The binder covers a patch of a Bacteroidota glutaminyl-tRNA synthetase sequence made of a short helix, some strand residues and a long loop rich in aspartate. It is an antibody Fv, numbered sequentially along each chain. Its residues are labelled heavy or light, and unlabelled residues are the target's.

Target: MKQLLLTLLSVASFSLNAQESPKPLKLDQNKKVIEVLASCGSCNFKMKVPGCPLAIKMDDKFYLVEGTKIDDHGDAHADDGFCNAIKKAKVQGSIEGERFKVTYFEIIKEGPKK

Starting Fv: VH: EVQLVQSGAEVKKPGASVKVSCKASGYNFITPAMYWVRQAPGQGLEWIGEIFPVFGETNFNEKFKSRATLTVDTSTSTAYLELSSLRSEDTAVYYCARGRFTDYWGQGTLVTVSS VL: DIQMTQSPSSLSASVGDRVTITCKASQNIDKMLAWFQQKPGKAPKGLIYSASKLLSGVPSRFSGSGSGTDFTLTISSLQPEDFATYYCQQAYVLPGTFGQGTKVEIK

This is the structural model for those sequences.
Amino acid sequence: MKQLLLTLLSVASFSLNAQESPKPLKLDQNKKVIEVLASCGSCNFKMKVPGCPLAIKMDDKFYLVEGTKIDDHGDAHADDGFCNAIKKAKVQGSIEGERFKVTYFEIIKEGPKK
Amino acid sequence: EVQLVQSGAEVKKPGASVKVSCKASGYNFITPAMYWVRQAPGQGLEWIGEIFPVFGETNFNEKFKSRATLTVDTSTSTAYLELSSLRSEDTAVYYCARGRFTDYWGQGTLVTVSS
Amino acid sequence: DIQMTQSPSSLSASVGDRVTITCKASQNIDKMLAWFQQKPGKAPKGLIYSASKLLSGVPSRFSGSGSGTDFTLTISSLQPEDFATYYCQQAYVLPGTFGQGTKVEIK
């Protein structure tokens, strides 16, 4: 009886803390990883969209990214930011029209030489 | 540090062409677009066009579309503006500038078109 | 095309003064606004990108603010080397367009 009550309290506390957290973008080991080019769509992919939205180039097509934003990946306007750079990235997700909805997004880091 | 170094001043007659070079260093030349902007004497700044070195694709101000050519040589990290059918109103300082925010500018190239 | 209108066209100020320059866009450009300094006979020099972010090496007396259509460049304490013409530029859509400039002169 006492141990069951403590277990229920622990589960309730854990559930409350976990339910409010947003889902992180996490690698699914059971799904294919696609290597793409990522950048600002309007700045570096010649997409006719306003602002500086995060985009990918995959198989000679351009997609606006859903599920992560350009500013989630550092200062976009820094010298190595997505407004001034095209970077390789590993993604998982799905094509939904002219958008790619990511469930995983990881920038592939180059060596220490630029 | 980012540097954009342009070719020297040119004097041209009406109807001729001019080709201005812009050699980039201190950053990855391939990735950001290169803007071309001009400034007539005592006037403001006028956008000519842009080139994306990664693709070789261009966009132009409609005013210049029929007379301007933008190219790059990625092996030398150099961008080029060629403007043909020159007129006296094309007399200006021509600048290259990096990216959509034009955060770094070349020193400028004066092109004088005698009337 | 998006028109960029600067105010004032010129101003006179003393060393140490606070100087404020405004730039209005003809439509919403979010924060896609840059500021430049140009001295006579020189190329423009970048100051601020994304409305408020200082470029490397730019003195902290320069600041930018605003979003949407109304933007401000402020020099908190004008220095002798700050006499120049200042331009804004929108980077929201093509073609990139520039304000007409604001000339800052020593009184």
């Amino acid at each position: 009886m006492k141990q069951l009550l403590l277990t229920l309290l622990s589960v309730a506390s854990f559930s409350l803390n976990a339910q409010e957290s947003p889902k992180p973008l996490k690698l699914d080991q059971n799904k294919k990883v696609i290597e793409v080019l990522a950048s600002c769509g309007s700045c570096n992919f010649k997409m006719k969209v306003p602002g500086c939205p995060l985009a990918i180039k995959m198989d000679d097509k351009f997609y606006l990214v859903e599920g992560t934003k350009i500013d989630d990946h550092g200062d976009a306007h820094a010298d190595d930011g997505f407004c001034n750079a095209i970077k390789k990235a590993k993604v998982q997700g799905s094509i939904e029209g002219e958008r790619f909805k990511v469930t995983y997004f990881e920038i592939i880091k180059e060596g220490p030489k630029k | 540090e980012v540097q954009l170094v342009q070719s020297g001043a040119e004097v041209k007659k009406p109807g001729a062409s001019v080709k201005v070079s812009c050699k980039a260093s201190g950053y990855n030349f391939i990735t950001p677009a290169m803007y071309w902007v001009r400034q007539a004497p005592g006037q403001g700044l006028e956008w000519i066009g842009e080139i994306f070195p990664v693709f070789g694709e261009t966009n132009f101000n409609e005013k210049f579309k029929s007379r301007a050519t933008l190219t790059v040589d990625t092996s030398t990290s150099t961008a080029y503006l060629e403007l043909s059918s020159l007129r006296s109103e094309d007399t200006a300082v021509y600048y290259c500038a990096r990216g959509r925010f034009t955060d770094y500018w070349g020193q400028g190239t004066l092109v004088t078109v005698s009337s | 095309d998006i028109q960029m209108t600067q105010s004032p066209s010129s101003l006179s100020a003393s060393v140490g003064d606070r100087v404020t320059i405004t730039c209005k866009a003809s439509q919403n450009i979010d924060k896609m606004l840059a500021w430049f300094q140009q001295k006579p006979g020189k190329a423009p020099k970048g100051l601020i990108y994304s409305a408020s972010k200082l470029l490397s090496g730019v003195p902290s007396r320069f600041s930018g603010s605003g979003s949407g259509t109304d933007f401000t460049l402020t020099i908190s304490s004008l220095q002798p080397e700050d006499f120049a013409t200042y331009y804004c530029q929108q980077a929201y859509v093509l073609p990139g367009t520039f304000g007409q400039g604001t000339k800052v002169e020593i009184k």

Nothing here is measured in a lab: both the structures and the effect of each change are computed. Each variant is compared with the parent, the best design up to that point.

The first variant combines heavy F52I and heavy E57Y in CDR-H2 with heavy D103T in CDR-H3. The starting Fv has no reliable pose, so the old residues have no contacts to describe. Predicted binding is stronger, and this becomes the parent. Heavy I52 rests on N44, heavy Y57 lies against F45, K46 and F62, and heavy T103 makes no lasting contact. A ring plausibly suits that partly aromatic patch better than a carboxylate, though no mutation is isolated.

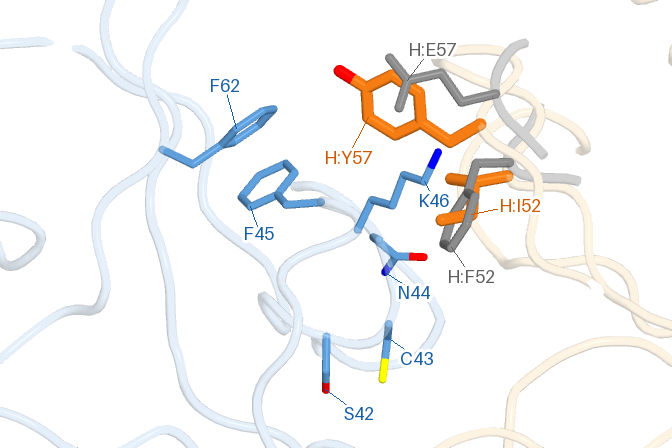
Heavy F52I and heavy E57Y near N44, F45, K46 and F62, with old side chains gray, new ones orange and target residues blue. Throughout, dashed lines are the polar contacts of just the one model drawn; the text follows the consensus of the predictions, so the two can differ.

In CDR-H1, heavy N28T changes a residue with no stable contact, and heavy P32Y replaces a proline lying on N84. The variant scores level with the parent and is set aside. Heavy Y32 covers N84 and A85, while heavy T28 grazes E110. New polar bonds appear, but heavy T31 and heavy V54 lose packing, so gains and losses may cancel.

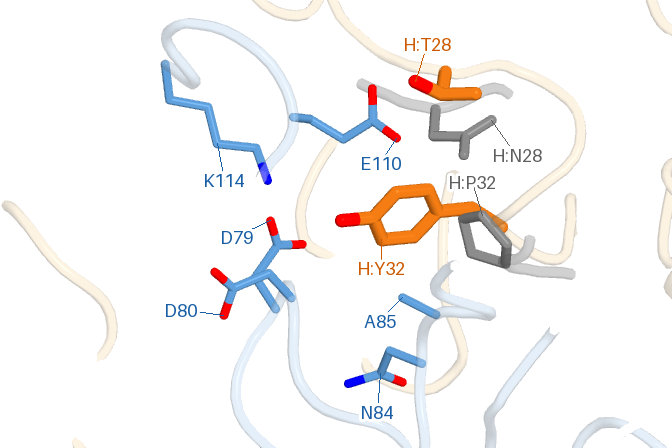
Heavy P32Y and heavy N28T near N84, A85 and E110, with the old binder laid onto the new pose.

Heavy N59Y enlarges a CDR-H2 residue that just brushes K46. Predicted affinity falls sharply, and the model can no longer place the Fv reliably. There may be too little room here for a tyrosine.

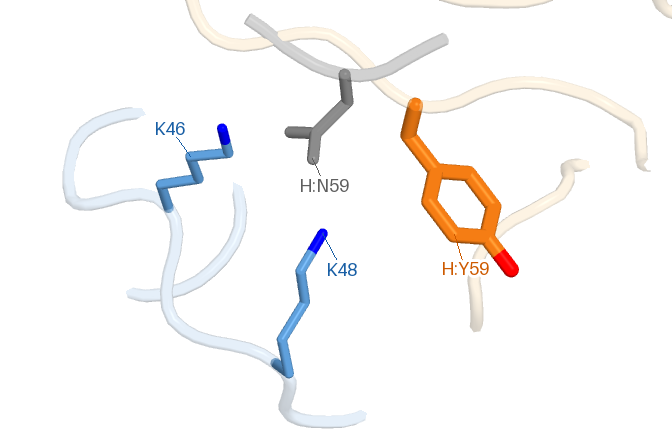
Heavy N59Y beside K46 and K48.

Heavy P32Y returns with heavy F55L. The proline touches N84, and the phenylalanine sits against F45, K57 and I86. The pair outperforms the parent in silico and is kept. The pose shifts, with heavy L55 retaining the same partners and heavy Y32 adding A85. Heavy T31 forms a backbone hydrogen bond with I86, heavy N28 bonds to E110, and heavy E50 forms a salt bridge with K46. Since heavy P32Y brought no gain in its earlier pairing, the smaller leucine may be what lets the loops settle.

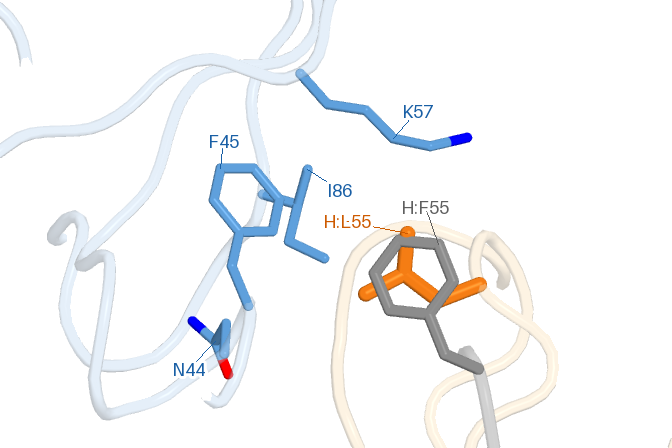
Heavy F55L among N44, F45, K57 and I86.

Heavy Y32P and heavy Y57E restore two starting residues, removing tyrosines that lie on N84 and A85 and on K46, respectively. Predicted binding is far weaker, and no dependable pose remains. An earlier parent docked with heavy P32, so suspicion falls mainly on the glutamate.

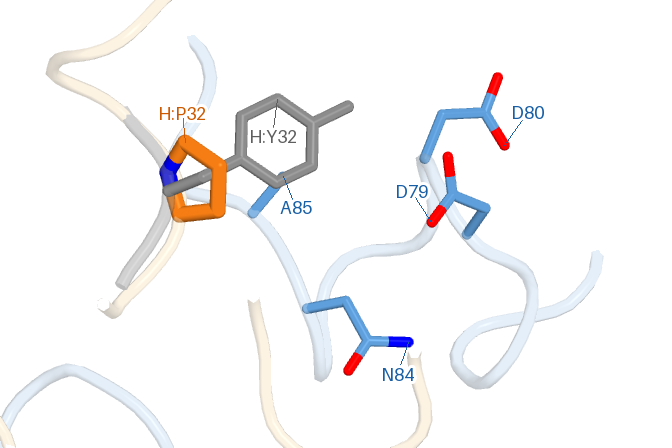
Heavy Y32P near D79, D80, N84 and A85.

Light A91G trims a CDR-L3 residue that makes no regular contact with the target. This variant scores below the parent. The glycine makes none either, so contacts do not explain the drop; a looser loop is one possibility.

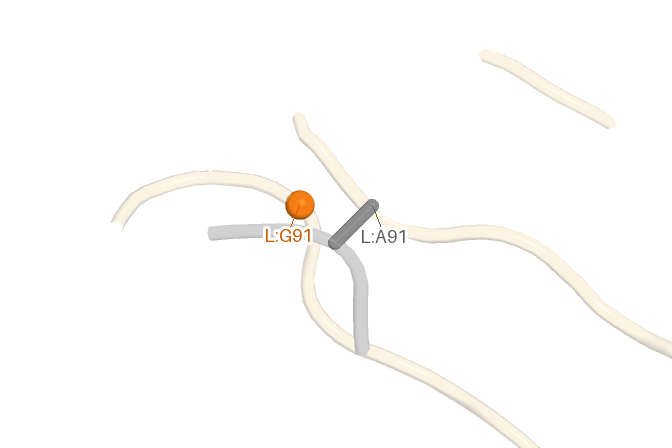
Light A91G, with no target residue close enough to draw.

Next come heavy Y32N, at the ring covering N84 and A85, and heavy G99N, at a CDR-H3 glycine that skims N84. The variant underperforms badly in silico. Heavy N99 packs against N84, but heavy N32 hardly reaches the tyrosine's partners, and heavy R100 loses its backbone hydrogen bond to N84. Losing the ring's broad cover is a likely cause.

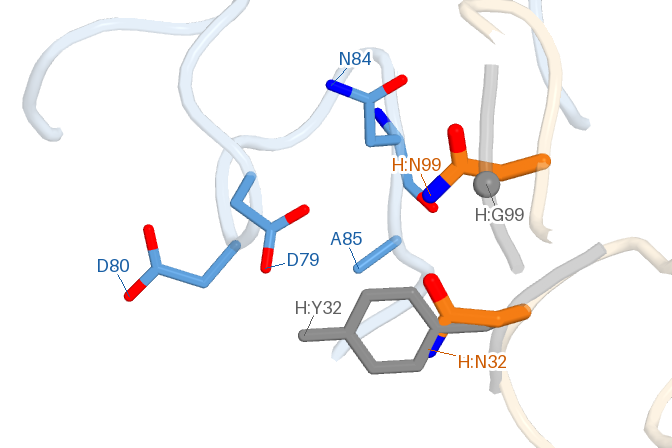
Heavy Y32N and heavy G99N near D79, N84 and A85.

Heavy G99N is tried again, now with heavy N28T and heavy V54L. The glycine skims N84, heavy N28 bonds to E110 and touches K113, and heavy V54 rests on I86. Predicted affinity rises, and all three mutations enter the parent. Heavy T28 keeps the E110 bond, and the longer heavy L54 spans L37 and I86. Heavy N99 packs against N84 and hydrogen-bonds to both the side chain and backbone of D79, which heavy Y104 now also engages. Added hydrophobic cover and donors for the aspartate could both contribute.

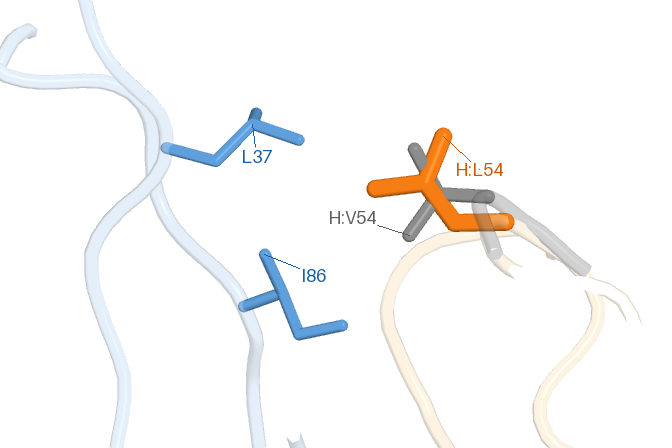
Heavy V54L beside L37 and I86.

Heavy T28R, heavy Y32N and heavy Y57W replace the threonine bonded to E110, the ring on N84 and A85, and the ring on F45 and K46. The result scores far below the parent. Heavy R28 gains a salt bridge with E110 and heavy W57 reaches F62, yet heavy N32 makes only glancing contacts. Two hydrogen bonds to D79 vanish, as does the heavy E50 bridge to K46. Both variants carrying heavy Y32N fare badly, which implicates it without isolating it.

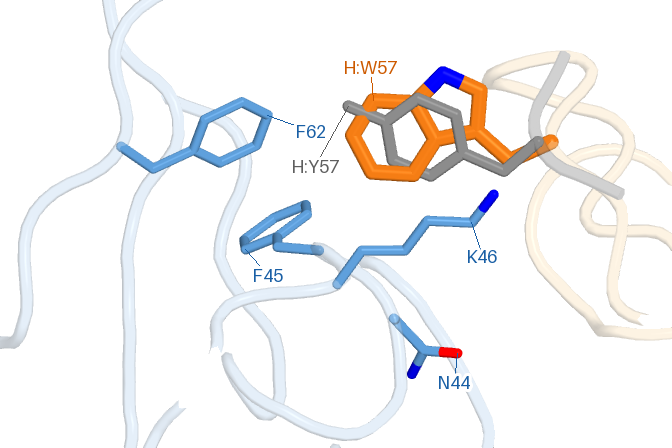
Heavy Y57W near F45, K46 and F62.

Heavy Y104N alters a tyrosine that bonds to and lies against D79. With it come light Y49F, at a framework residue that bonds to D75 and covers H77 and A78, and light L94W, at a leucine grazing K46. Predicted binding is weaker. Light F49 keeps the packing but has no hydroxyl for D75, heavy N104 scarcely reaches D79, and light W94 finds no stable partner. The lost bonds to the aspartates probably matter.

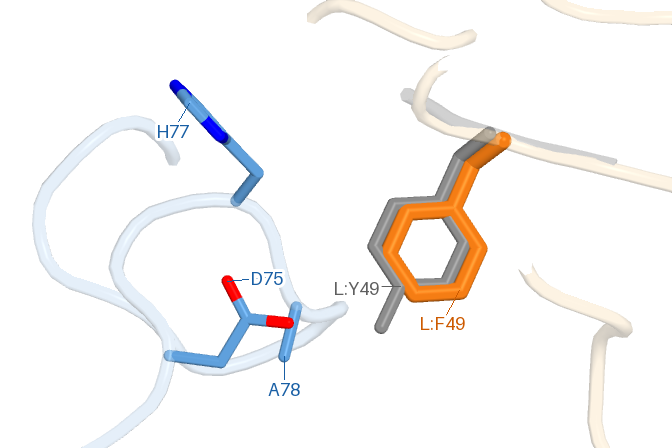
Light Y49F beside D75, H77 and A78.

Heavy L55Y swaps the leucine set against F45, K57 and I86, and heavy N59H swaps the asparagine at the edge of K46. Predicted affinity falls. Heavy Y55 misses I86, heavy H59 has no settled contact, and heavy Y57 comes off F45. This fits earlier hints that both positions prefer something smaller than a ring.

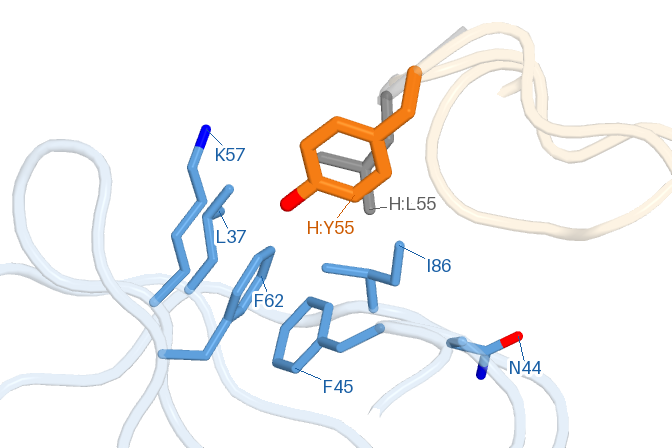
Heavy L55Y near F45, K57 and I86.

In CDR-L2, light S50G removes a side chain that lightly touches H77. It underperforms the parent in silico. The glycine loses that touch, and heavy Y104 loses its bond to D79, so the serine may help hold the Fv in register with this loop.

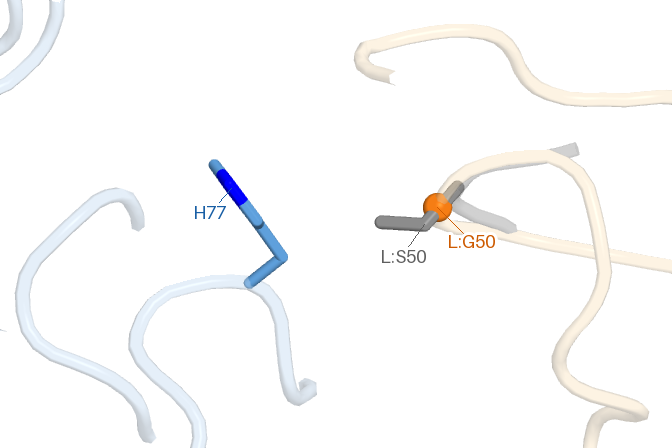
Light S50G near H77.

Heavy P53I replaces a CDR-H2 proline with no consistent target contact. The variant scores above the parent and takes its place. The isoleucine has no such contact either, but heavy I52 moves from N44 to K46, heavy T31 trades packing on I86 for A85, and heavy Y57 leaves F45. The benefit is probably indirect, through the shape of the loop.

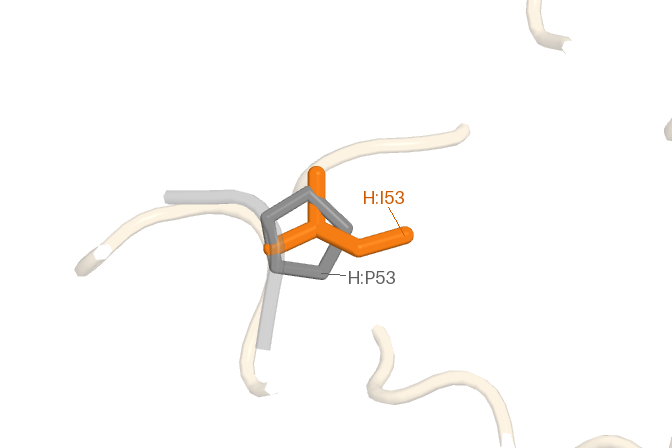
Heavy P53I, with no target residue near enough to be shown.

Heavy G26R, heavy R98Y and heavy F101W change a glycine brushing K113, an arginine salt-bridged to D79, and a phenylalanine lying on H77. Predicted binding weakens. Heavy W101 adds a hydrogen bond to the H77 backbone, but heavy R26 finds no partner, heavy Y98 only grazes D79, and heavy Y104 lets go of it. Stripping D79 of its countercharge is the likeliest cost.

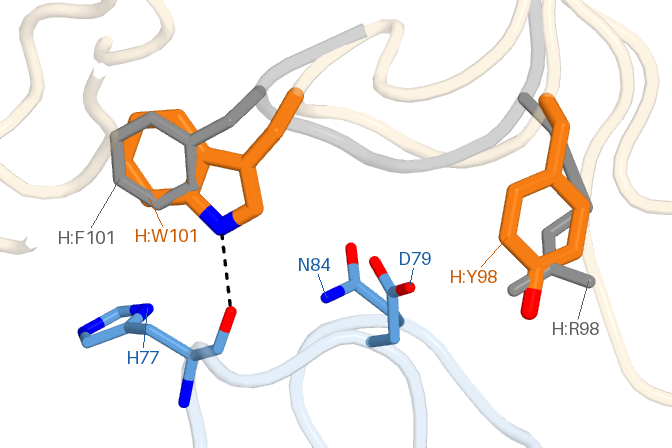
Heavy F101W and heavy R98Y near H77, D79 and N84.

Heavy G26F alone puts a ring in place of the glycine near K113. Predicted affinity is essentially unchanged, and the parent stays. The phenylalanine makes no lasting contact, suggesting that this position lies outside the working interface.

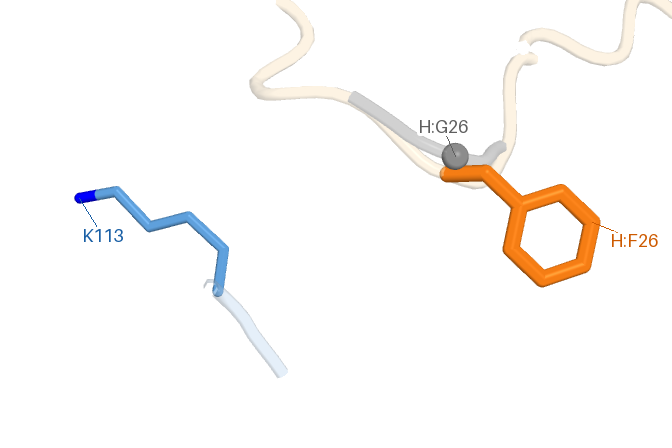
Heavy G26F near K113.

Heavy F101R and light M32A replace two residues packed against H77, while light K53N replaces a lysine paired with D75. Predicted binding is much weaker. Heavy R101 bonds to the H77 backbone and leans on N84, light A32 loses contact, and light N53 barely reaches D75. Other contacts with N84 and D79 also go. Uncovering the histidine while breaking a salt bridge probably loosens the hold on the whole loop.

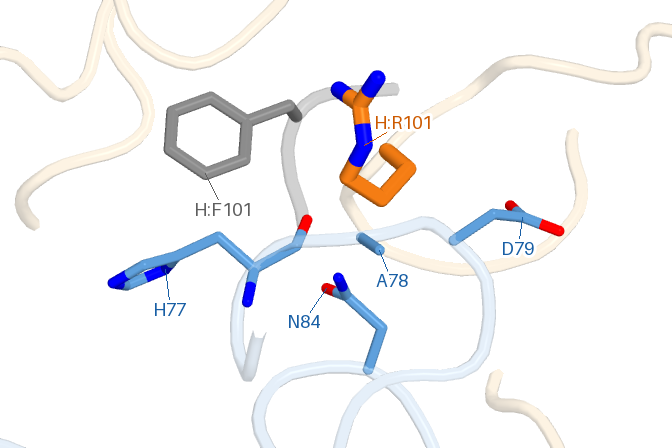
Heavy F101R near H77, A78, D79 and N84.

Heavy T31N, heavy L54A and heavy Y57L change the threonine that touches A85 and bonds to the I86 backbone, the leucine across L37 and I86, and the tyrosine on K46. The variant scores below the parent. Heavy N31 keeps the backbone bond but loses A85, heavy A54 no longer reaches L37, and heavy L57 just skims K46. Heavy Y104 also loses its D79 bond. Thinner packing at all three sites is a reasonable explanation.

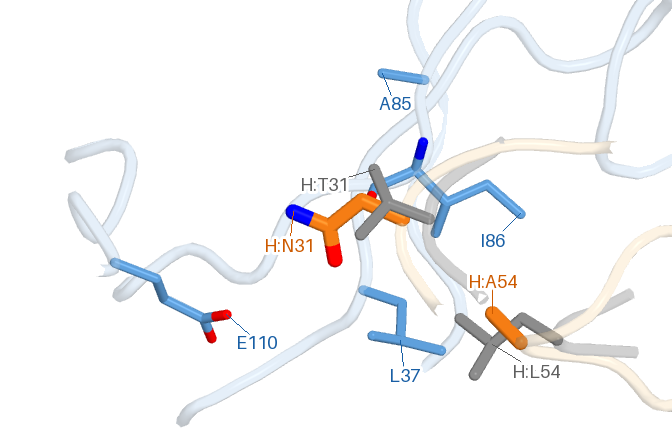
Heavy T31N and heavy L54A near L37, A85 and I86.

The best design is the parent established by heavy P53I. It also carries heavy N28T, P32Y, F52I, V54L, F55L, E57Y, G99N and D103T, with the light chain unchanged. It has a confidently modelled interface and far outperforms the start in silico.

Final Fv: VH: EVQLVQSGAEVKKPGASVKVSCKASGYTFITYAMYWVRQAPGQGLEWIGEIIILLGYTNFNEKFKSRATLTVDTSTSTAYLELSSLRSEDTAVYYCARNRFTTYWGQGTLVTVSS VL: DIQMTQSPSSLSASVGDRVTITCKASQNIDKMLAWFQQKPGKAPKGLIYSASKLLSGVPSRFSGSGSGTDFTLTISSLQPEDFATYYCQQAYVLPGTFGQGTKVEIK

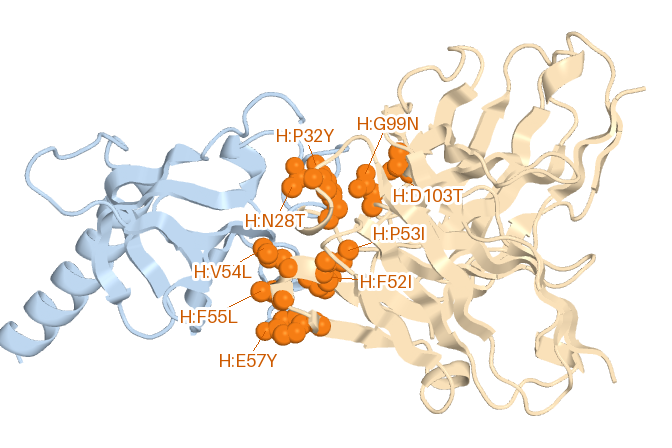
The final complex, with the target pale blue, the binder pale orange and side chains that differ from the start as orange spheres.

The predictions favor a binder that meets the acidic loop with positive charges and hydrogen-bond donors: heavy R98, heavy N99 and heavy Y104 at D79, and light K53 and light Y49 at D75. H77 takes hydrophobic cover from heavy F101 and light M32. N84 and A85 suit the ring of heavy Y32, supported by backbone bonds from heavy R100 to N84 and heavy T31 to I86. Leucines at heavy 54 and 55 fit the surface around L37, F45 and I86, while K46 pairs with heavy E50 and packs against heavy I52 and heavy Y57. Away from direct contact, isoleucine is preferred to proline at heavy 53.

The predictions argue against rings at heavy 59, asparagine at heavy 32, glutamate at heavy 57, glycine at light 50 or 91, and removing the partners of D75 and D79. Several of these preferences rest on combined mutations and remain inferences. New contacts at the rim do not appear to make up for a weaker hold on the aspartate-rich loop.